Q: The target is a DUF4422 domain-containing protein from Klebsiella.

Target sequence: PCIDEEYEEIFGLNEETIQRCVEGIDILLPKKWSVTAAGSKNNYDHYERGEYLHIRDYQAAIAIVEKLYPEYSAAIKTFNDASDGYYTNMFVMRKDIFVDYSEWLFSILDNLEDAISMNNYNAQEKRVIGHIAERLFNIYIIKLQQD

Starting binder: MVDFNKYVALLISSSSDDSSDYVIVSDSDLKNLDGSLKSLRRIYERAEERFNKGEITKKDVIKAAKVIAQFGLERIN

Here is the predicted structure of the unmutated complex.
Amino acid sequence: PCIDEEYEEIFGLNEETIQRCVEGIDILLPKKWSVTAAGSKNNYDHYERGEYLHIRDYQAAIAIVEKLYPEYSAAIKTFNDASDGYYTNMFVMRKDIFVDYSEWLFSILDNLEDAISMNNYNAQEKRVIGHIAERLFNIYIIKLQQD
Amino acid sequence: MVDFNKYVALLISSSSDDSSDYVIVSDSDLKNLDGSLKSLRRIYERAEERFNKGEITKKDVIKAAKVIAQFGLERIN
């Protein structure tokens, strides 16, 4: 939906066109990526199928979100059942939204680090916090759009 | 009229380009991103420090938006 005539205008690479695209936004994001391109049914399946990922870690993250922020339950289900998501670490975001997102995110991640056992994880498995943060970003965005 | 002081930009990329100026204070911060809580918190804290000091410029936001545009833009209002 955001890829339209405005996108084609800014693809022309001029600063004034880019400024118009940013005007009045809360958040600017890259287009979502479909997990079906990797053979996954939905975002939950994509984590479960992930090399070096362990679904129990994601389940722990979900449980923490539901405990601390029960109003996010619908957003979690929506993301888990969806077949696309934001699988990048790229955005332009209003400062006030960024502050709220950061506080929300790190309250969850602090609890997650205490709740999961990484003792026997190899170097790739130890990236779990970053992988879960990527999914939590999606859940935050979905909730923001539901409000 | 865009009030660029209202925005923060985060761009984390492993590929070569000119995007190292955004949320990440330096290329060393990007190279230290290891997926851990500590490294992630440092990146976000640096982004917050920069915008609190007024160091996020129009140039930074425009550059980030151009990088994002290469992947297709979604605007959330």
């Amino acid at each position: 939906p955001c890829i339209d005539e405005e996108y084609e205008e800014i693809f022309g690479l001029n600063e004034e066109t880019i400024q118009r695209c940013v005007e009045g936004i809360d958040i600017l994001l890259p287009k979502k990526w479909s997990v079906t391109a990797a053979g996954s049914k939905n975002n939950y399946d994509h984590y479960e199928r992930g090399e070096y990922l362990h679904i129990r870690d994601y389940q722990a993250a979900i449980a923490i979100v539901e405990k601390l922020y029960p109003e996010y339950s619908a957003a979690i289900k929506t993301f888990n059942d969806a077949s696309d998501g934001y699988y990048t670490n790229m955005f332009v975001m209003r400062k006030d939204i960024f502050v709220d997102y950061s506080e929300w995110l790190f309250s969850i991640l602090d609890n997650l680090e205490d709740a999961i056992s990484m003792n026997n994880y190899n170097a790739q498995e130890k990236r779990v916090i970053g992988h879960i943060a990527e999914r939590l970003f999606n859940i935050y965005i979905i909730k923001l759009q539901q409000d | 009229m865009v009030d660029f002081n209202k925005y923060v930009a985060l761009l984390i990329s492993s590929s070569s380009d000119d995007s190292s100026d955004y949320v990440i204070v330096s290329d060393s911060d990007l190279k230290n991103l290891d997926g851990s809580l500590k490294s992630l918190r440092r990146i976000y804290e640096r982004a917050e420090e920069r915008f609190n000091k007024g160091e996020i410029t129009k140039k930074d936001v425009i550059k980030a938006a151009k990088v994002i545009a290469q992947f297709g833009l979604e605007r959330i209002n």

A: All structures and effects on binding described here are computed, not measured.

Q: What do the binder mutations N5Q and R41F do?

A: Asn5 makes a backbone hydrogen bond with target Lys95, while Arg41 rests on target Phe106 and forms a salt bridge with Asp110. The pair is predicted to be severely damaging, and no reliable bound arrangement emerges. Losing the salt bridge is a plausible cause, though either mutation could be responsible.

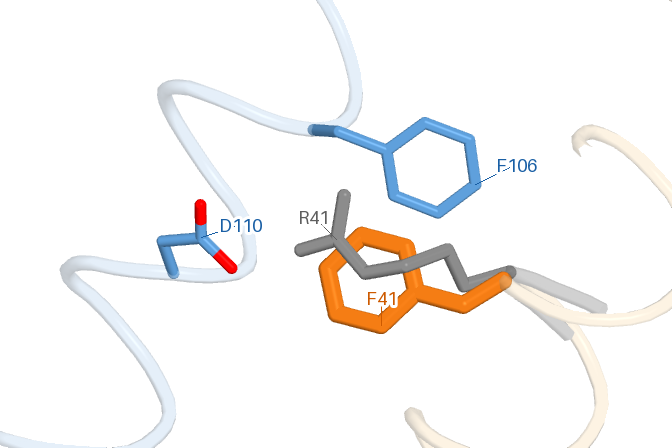
R41F beside target Phe106 and Asp110, with the old side chain gray, the new one orange and target residues blue. Here and below, any dashes link polar atoms that lie close in one sampled model; some don't hold up in repeat predictions, and the text doesn't count them.

Q: What about A65L with F71Y?

A: Ala65 grazes target Ile18, Val22, Leu28 and Val92, and Phe71 lies against target Pro30 and Met90. Predicted affinity is about the same, so the starting design remains the baseline. Leu65 packs against target Ile18, Leu28 and Val92, and Tyr71 keeps both ring contacts. Contacts lost by binder Ile62 and Lys66 may offset the added packing.

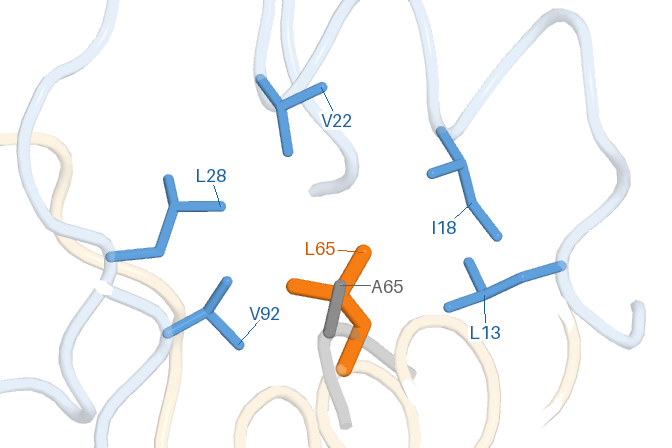
A65L among target Leu13, Ile18, Val22, Leu28 and Val92.

Q: And L10A with G72V?

A: Leu10 packs against target Phe91 and pairs with its backbone; the loop residue Gly72 pairs with the backbone of target Lys31. This variant scores far below the baseline, with no dependable placement on the target. Alanine removes hydrophobic surface, and valine may strain a turn that suits glycine.

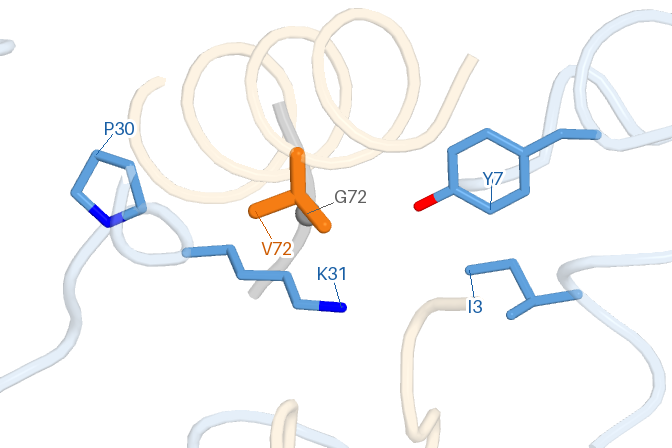
G72V near target Pro30 and Lys31.

Q: How do L37G and K58N fare?

A: Leu37, in helix 3, nestles among target Phe106, Leu109, Glu113 and Ile129. Lys58 forms a salt bridge with target Glu15 and touches Gln19. The predicted effect is strongly negative, and the complex cannot be modelled confidently. Glycine probably empties a hydrophobic site and loosens the helix, while asparagine gives up the charge.

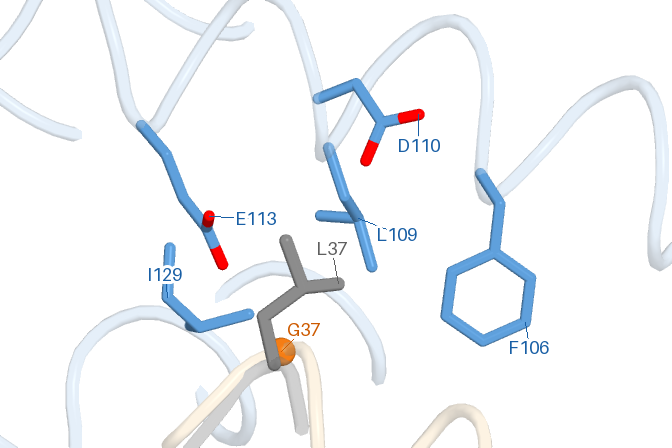
L37G among target Phe106, Leu109, Glu113 and Ile129.

Q: What happens with Y7Q and L11Y?

A: Binder Tyr7 touches target Val22 and Arg94, among others, and hydrogen-bonds to the Ile25 backbone; Leu11 touches target Met90. The mutations are predicted to be tolerated, and the baseline stays. Gln7 only brushes target Met93, and Tyr11 has no lasting partner, suggesting that the original contacts are dispensable.

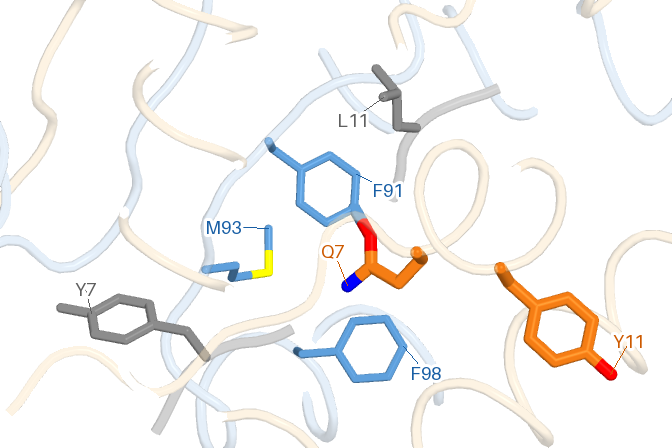
Y7Q and L11Y near target Phe91, Met93 and Phe98, with the old binder overlaid on the new pose.

Q: What about K6E with V61I?

A: Lys6 pairs with the backbone of target Lys95, and Val61 skims target Val22 and Val92. The modelled interface improves, making this the baseline. Glu6 keeps the backbone bond, and Ile61 packs against target Val92. A negative charge near the lysine or the extra hydrophobic bulk could explain the gain.

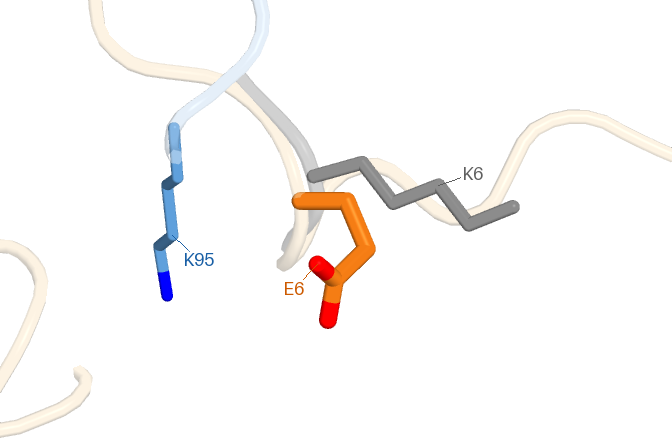
K6E beside target Lys95.

Q: And A9P with F51A?

A: Ala9 lightly contacts target Phe91 and Val92, while Phe51 covers target Lys95, Phe98 and Val99. Predicted affinity is higher, and both mutations carry forward. Pro9 stays marginal, Ala51 keeps only target Lys95, and binder Glu48 now meets target Phe98. Removing the ring may let helix 3 settle differently, but proline could also contribute.

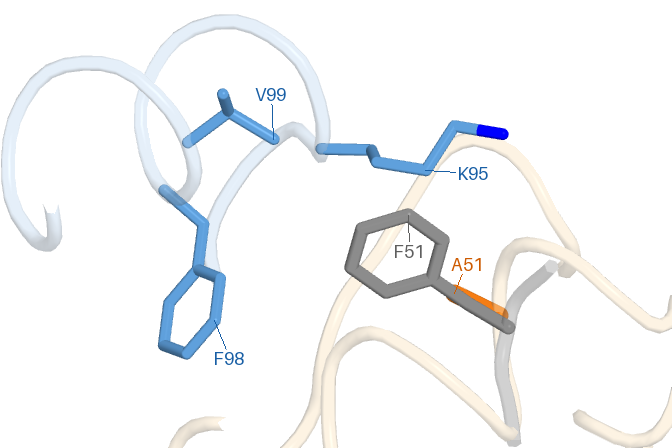
F51A beside target Lys95, Phe98 and Val99.

Q: What does L10I do alone?

A: Leu10 has both packing and backbone contacts with target Phe91. The variant scores level with the baseline and is not kept. Ile10 preserves these and also reaches target Phe98, so the two similarly sized side chains seem interchangeable.

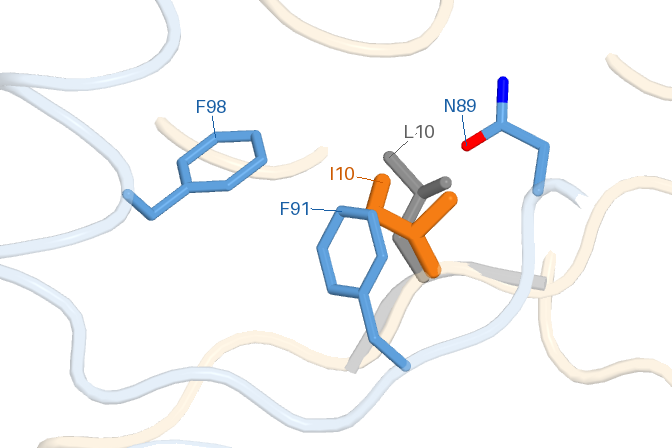
L10I near target Asn89, Phe91 and Phe98.

Q: How does a round with K38M and F71Y go?

A: Lys38 has no consistent target partner, and Phe71 sits on target Pro30 and Met90. The predicted effect is neutral, so neither is retained. Met38 also stays clear, while Tyr71 adds a contact with target Thr88 that apparently counts for little.

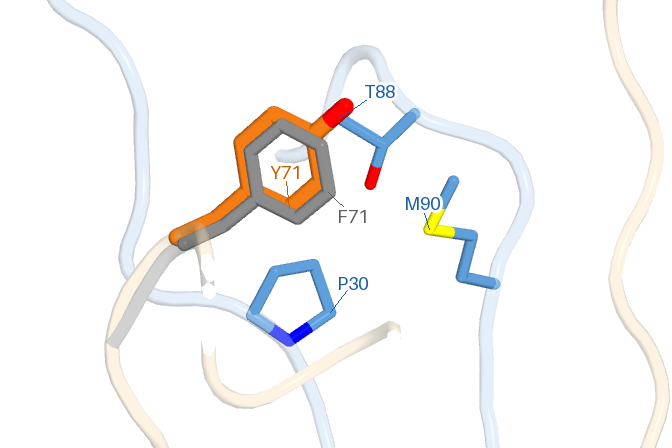
F71Y beside target Pro30, Thr88 and Met90.

Q: What about I12L with F71Q?

A: Ile12 packs against target Asn89 and pairs with its backbone; Phe71 covers target Pro30 and Met90. Predicted affinity hardly changes, and the baseline stands. Gln71 hydrogen-bonds to target Thr88 and still touches Met90, while Leu12 leaves Asn89. The binder shifts, and new contacts near its N-terminus may compensate for lost backbone bonds to target Leu29 and Lys31.

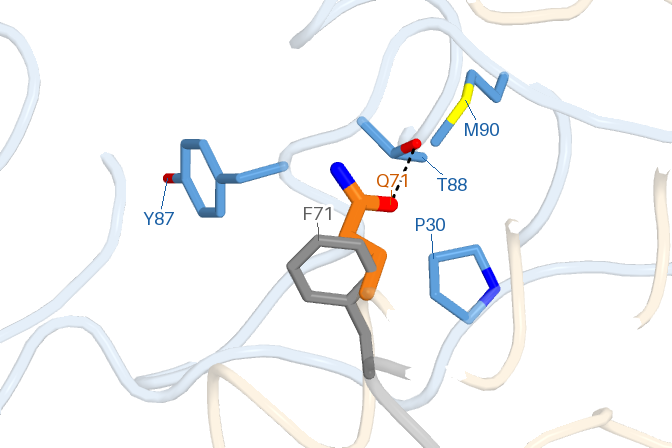
F71Q near target Pro30, Tyr87, Thr88 and Met90.

Q: And M1Q?

A: Met1 makes no persistent target contact. The mutation is predicted to be tolerated but is not adopted. Gln1 just grazes target Glu23, consistent with a chain end that contributes little.

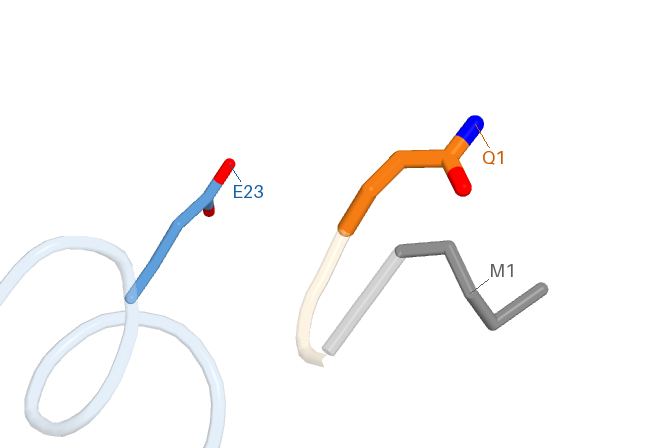
M1Q beside target Glu23.

Q: What does P9R do?

A: Pro9 only skims target Phe91 and Val92. The mutation is predicted to be advantageous and joins the baseline. Arg9 has no steady partner, but binder Leu30 gains target Met90, Ile76 gains target Ile141, and Gly35 bonds to the backbone of target Ile129. The benefit seems indirect, perhaps from removing a proline that disturbs helix 1.

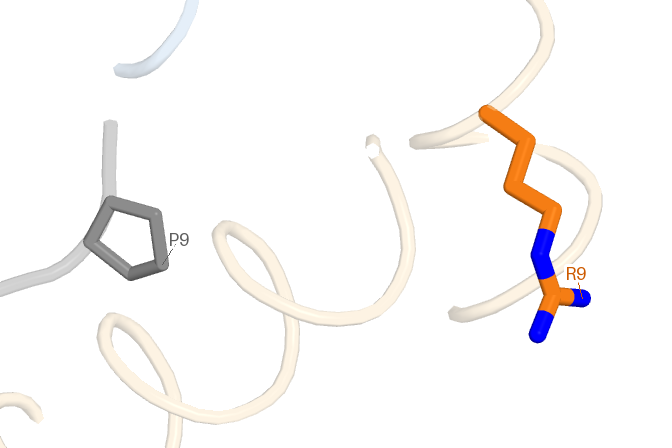
P9R with the old binder overlaid on the new pose and no target residue close enough to draw.

Q: How about S20D?

A: Ser20, in a loop, brushes target Lys95. The variant scores about the same as the baseline and is set aside. Asp20 forms a salt bridge with target Arg94, whose value may be cancelled by the cost of shedding water.

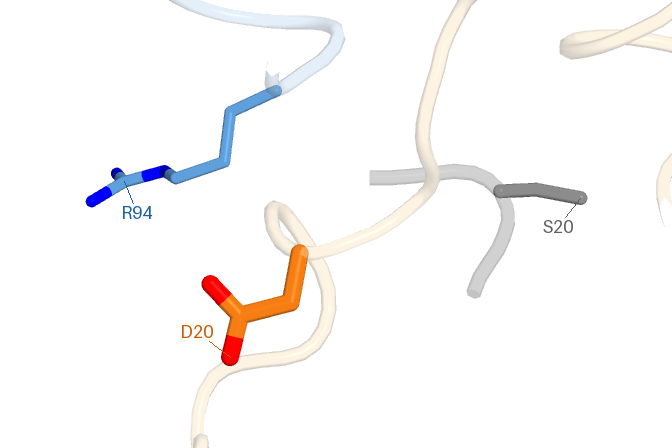
S20D beside target Arg94, with the old binder overlaid on the new pose.

Q: What happens with L37W and N77S?

A: Leu37 contacts target Phe106, Leu109, Asp110, Glu113 and Ile129, while Asn77 grazes target Gly24 and Asp26. The modelled interface deteriorates sharply. Trp37 hydrogen-bonds to target Glu113 but loses Leu109 and Asp110, and the preceding binder loop loses bonds to target Arg127 and Ile129. Ser77 remains peripheral, so an oversized tryptophan is the likelier cause, though it is not isolated.

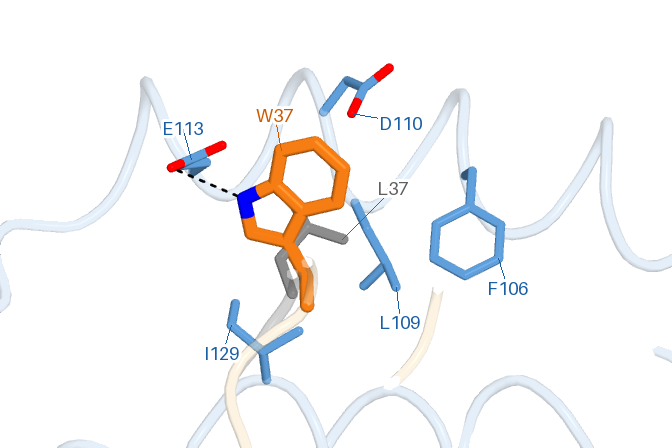
L37W among target Phe106, Leu109, Asp110, Glu113 and Ile129.

Q: And D34N with E74I?

A: Asp34 makes a backbone hydrogen bond with target Arg127. Glu74 pairs with the backbone of target Leu29, touches Lys31 and hydrogen-bonds to Tyr86. Predicted affinity is lower. The binder shifts, Asn34 scarcely reaches Arg127, and Ile74 has no stable contact. Isoleucine cannot replace glutamate's side-chain hydrogen bond, which may explain part of the decline.

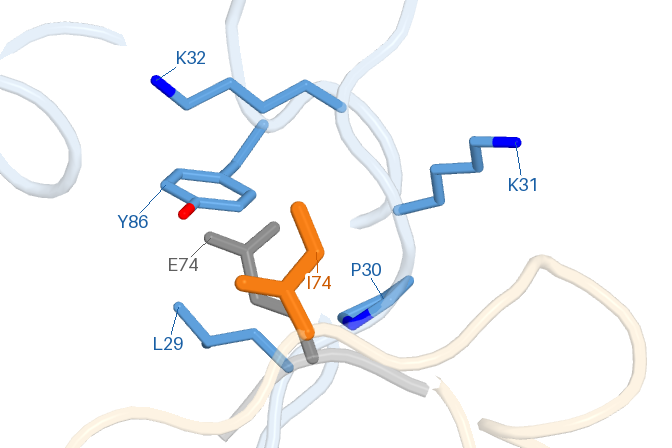
E74I near target Leu29, Lys31 and Tyr86.

Q: What about D27P?

A: Asp27, in helix 2, lightly touches target Met90. The predicted effect is neutral, leaving the baseline unchanged. Pro27 packs more fully against that methionine, but lost contacts with target Ile129 and Ile141 may balance the gain.

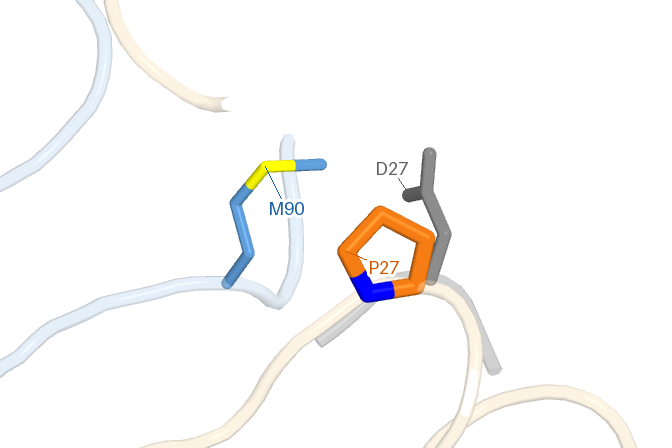
D27P beside target Met90.

Q: How does S20N fare?

A: Ser20 has only a glancing contact with target Lys95. Predicted affinity holds steady, and the mutation is not kept. Asn20 is equally marginal; together with S20D, this suggests that the position accepts various small polar residues.

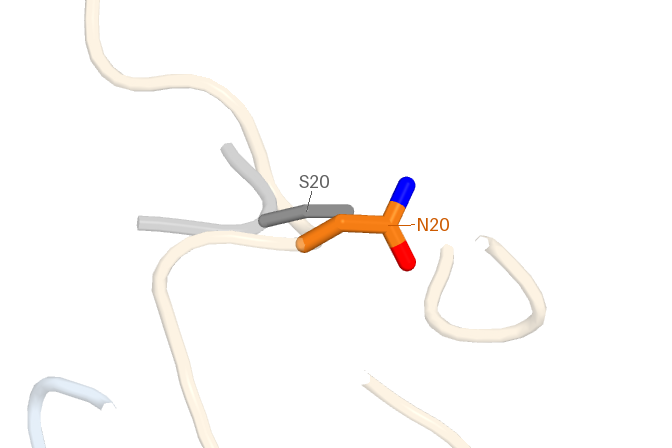
S20N, with no target residue close enough to draw.

Q: What do M1L and G35R do?

A: Met1 has no regular partner, whereas Gly35 bonds to the backbones of target Ile129 and Gly130. The pair scores far below the baseline. Leu1 stays unengaged, and Arg35 loses both bonds, merely brushing target Arg127. Since position 1 tolerates glutamine, suspicion falls on G35R: such a close backbone approach probably leaves no room for a large side chain.

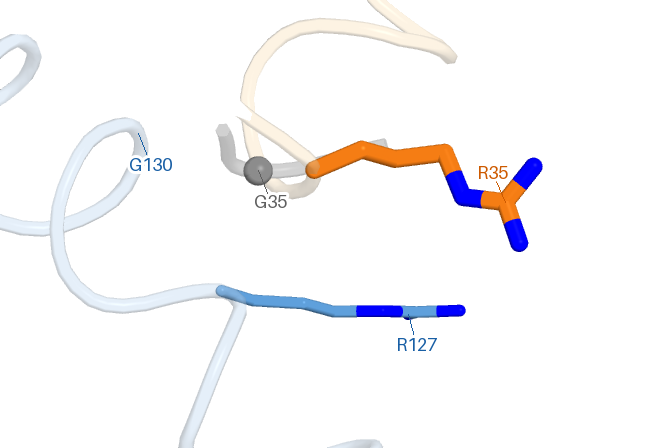
G35R near target Arg127 and Gly130.

Q: And D34N with E48T?

A: Asp34 has its backbone bond with target Arg127, and Glu48 leans on target Phe98. The combination is predicted to be highly damaging. Both contacts fade, and binder Tyr44 loses target Phe91. Threonine is shorter and less suited to a helix, but D34N appears in both this decline and an earlier one, so either could matter.

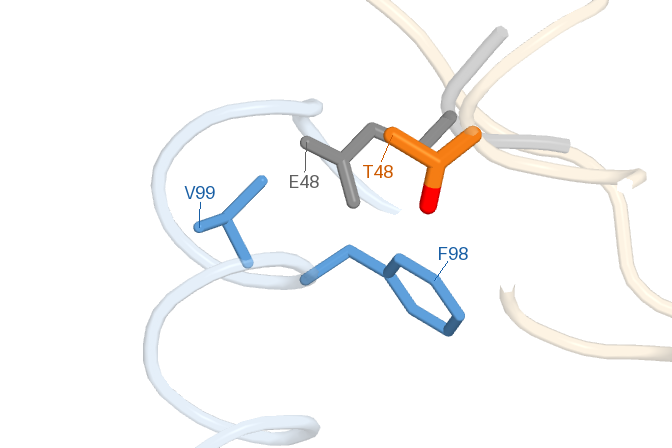
E48T beside target Phe98 and Val99.

Q: Which design is best overall?

A: The baseline established by P9R, which carries K6E, A9R, F51A and V61I relative to the start. Its predicted affinity is far higher than the starting binder's, and its interface is modelled confidently.

Final binder: MVDFNEYVRLLISSSSDDSSDYVIVSDSDLKNLDGSLKSLRRIYERAEERANKGEITKKDIIKAAKVIAQFGLERIN

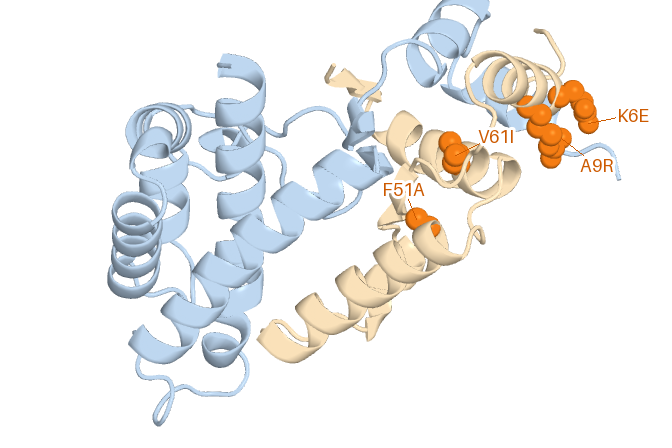
The final complex, with the target pale blue, the binder pale orange and side chains that differ from the start as orange spheres.

Q: What does this target want from a binder?

A: The predictions favor backbone pairing supported by hydrophobic packing. Binder Asp21, Val23 and Val25 pair with target Lys95, Met93 and Phe91. Binder residues 6, 8 and 10 fill that role in the starting model, so the early N-terminal contacts deserve caution. Binder Gly72, Glu74 and Ile76 run along target Asp26 to Lys31, with Glu74 also hydrogen-bonding to target Tyr86.

Around target Phe106, the models favor a medium-sized hydrophobic residue at binder position 37, supported by Leu40, the aromatic Tyr44 and a positive Arg41 facing target Asp110. Binder Gly35 allows a close backbone approach, and Ile68 covers a hydrophobic patch around target Pro30 and Met90. Binder Asp34 and Glu48 look worth keeping, while positions 1, 20 and 71 accept the substitutions tried.

The predictions argue against enlarging the interface glycines, making Leu37 much smaller or larger, and replacing Arg41 or Glu74 with hydrophobic residues, although each warning rests on paired mutations.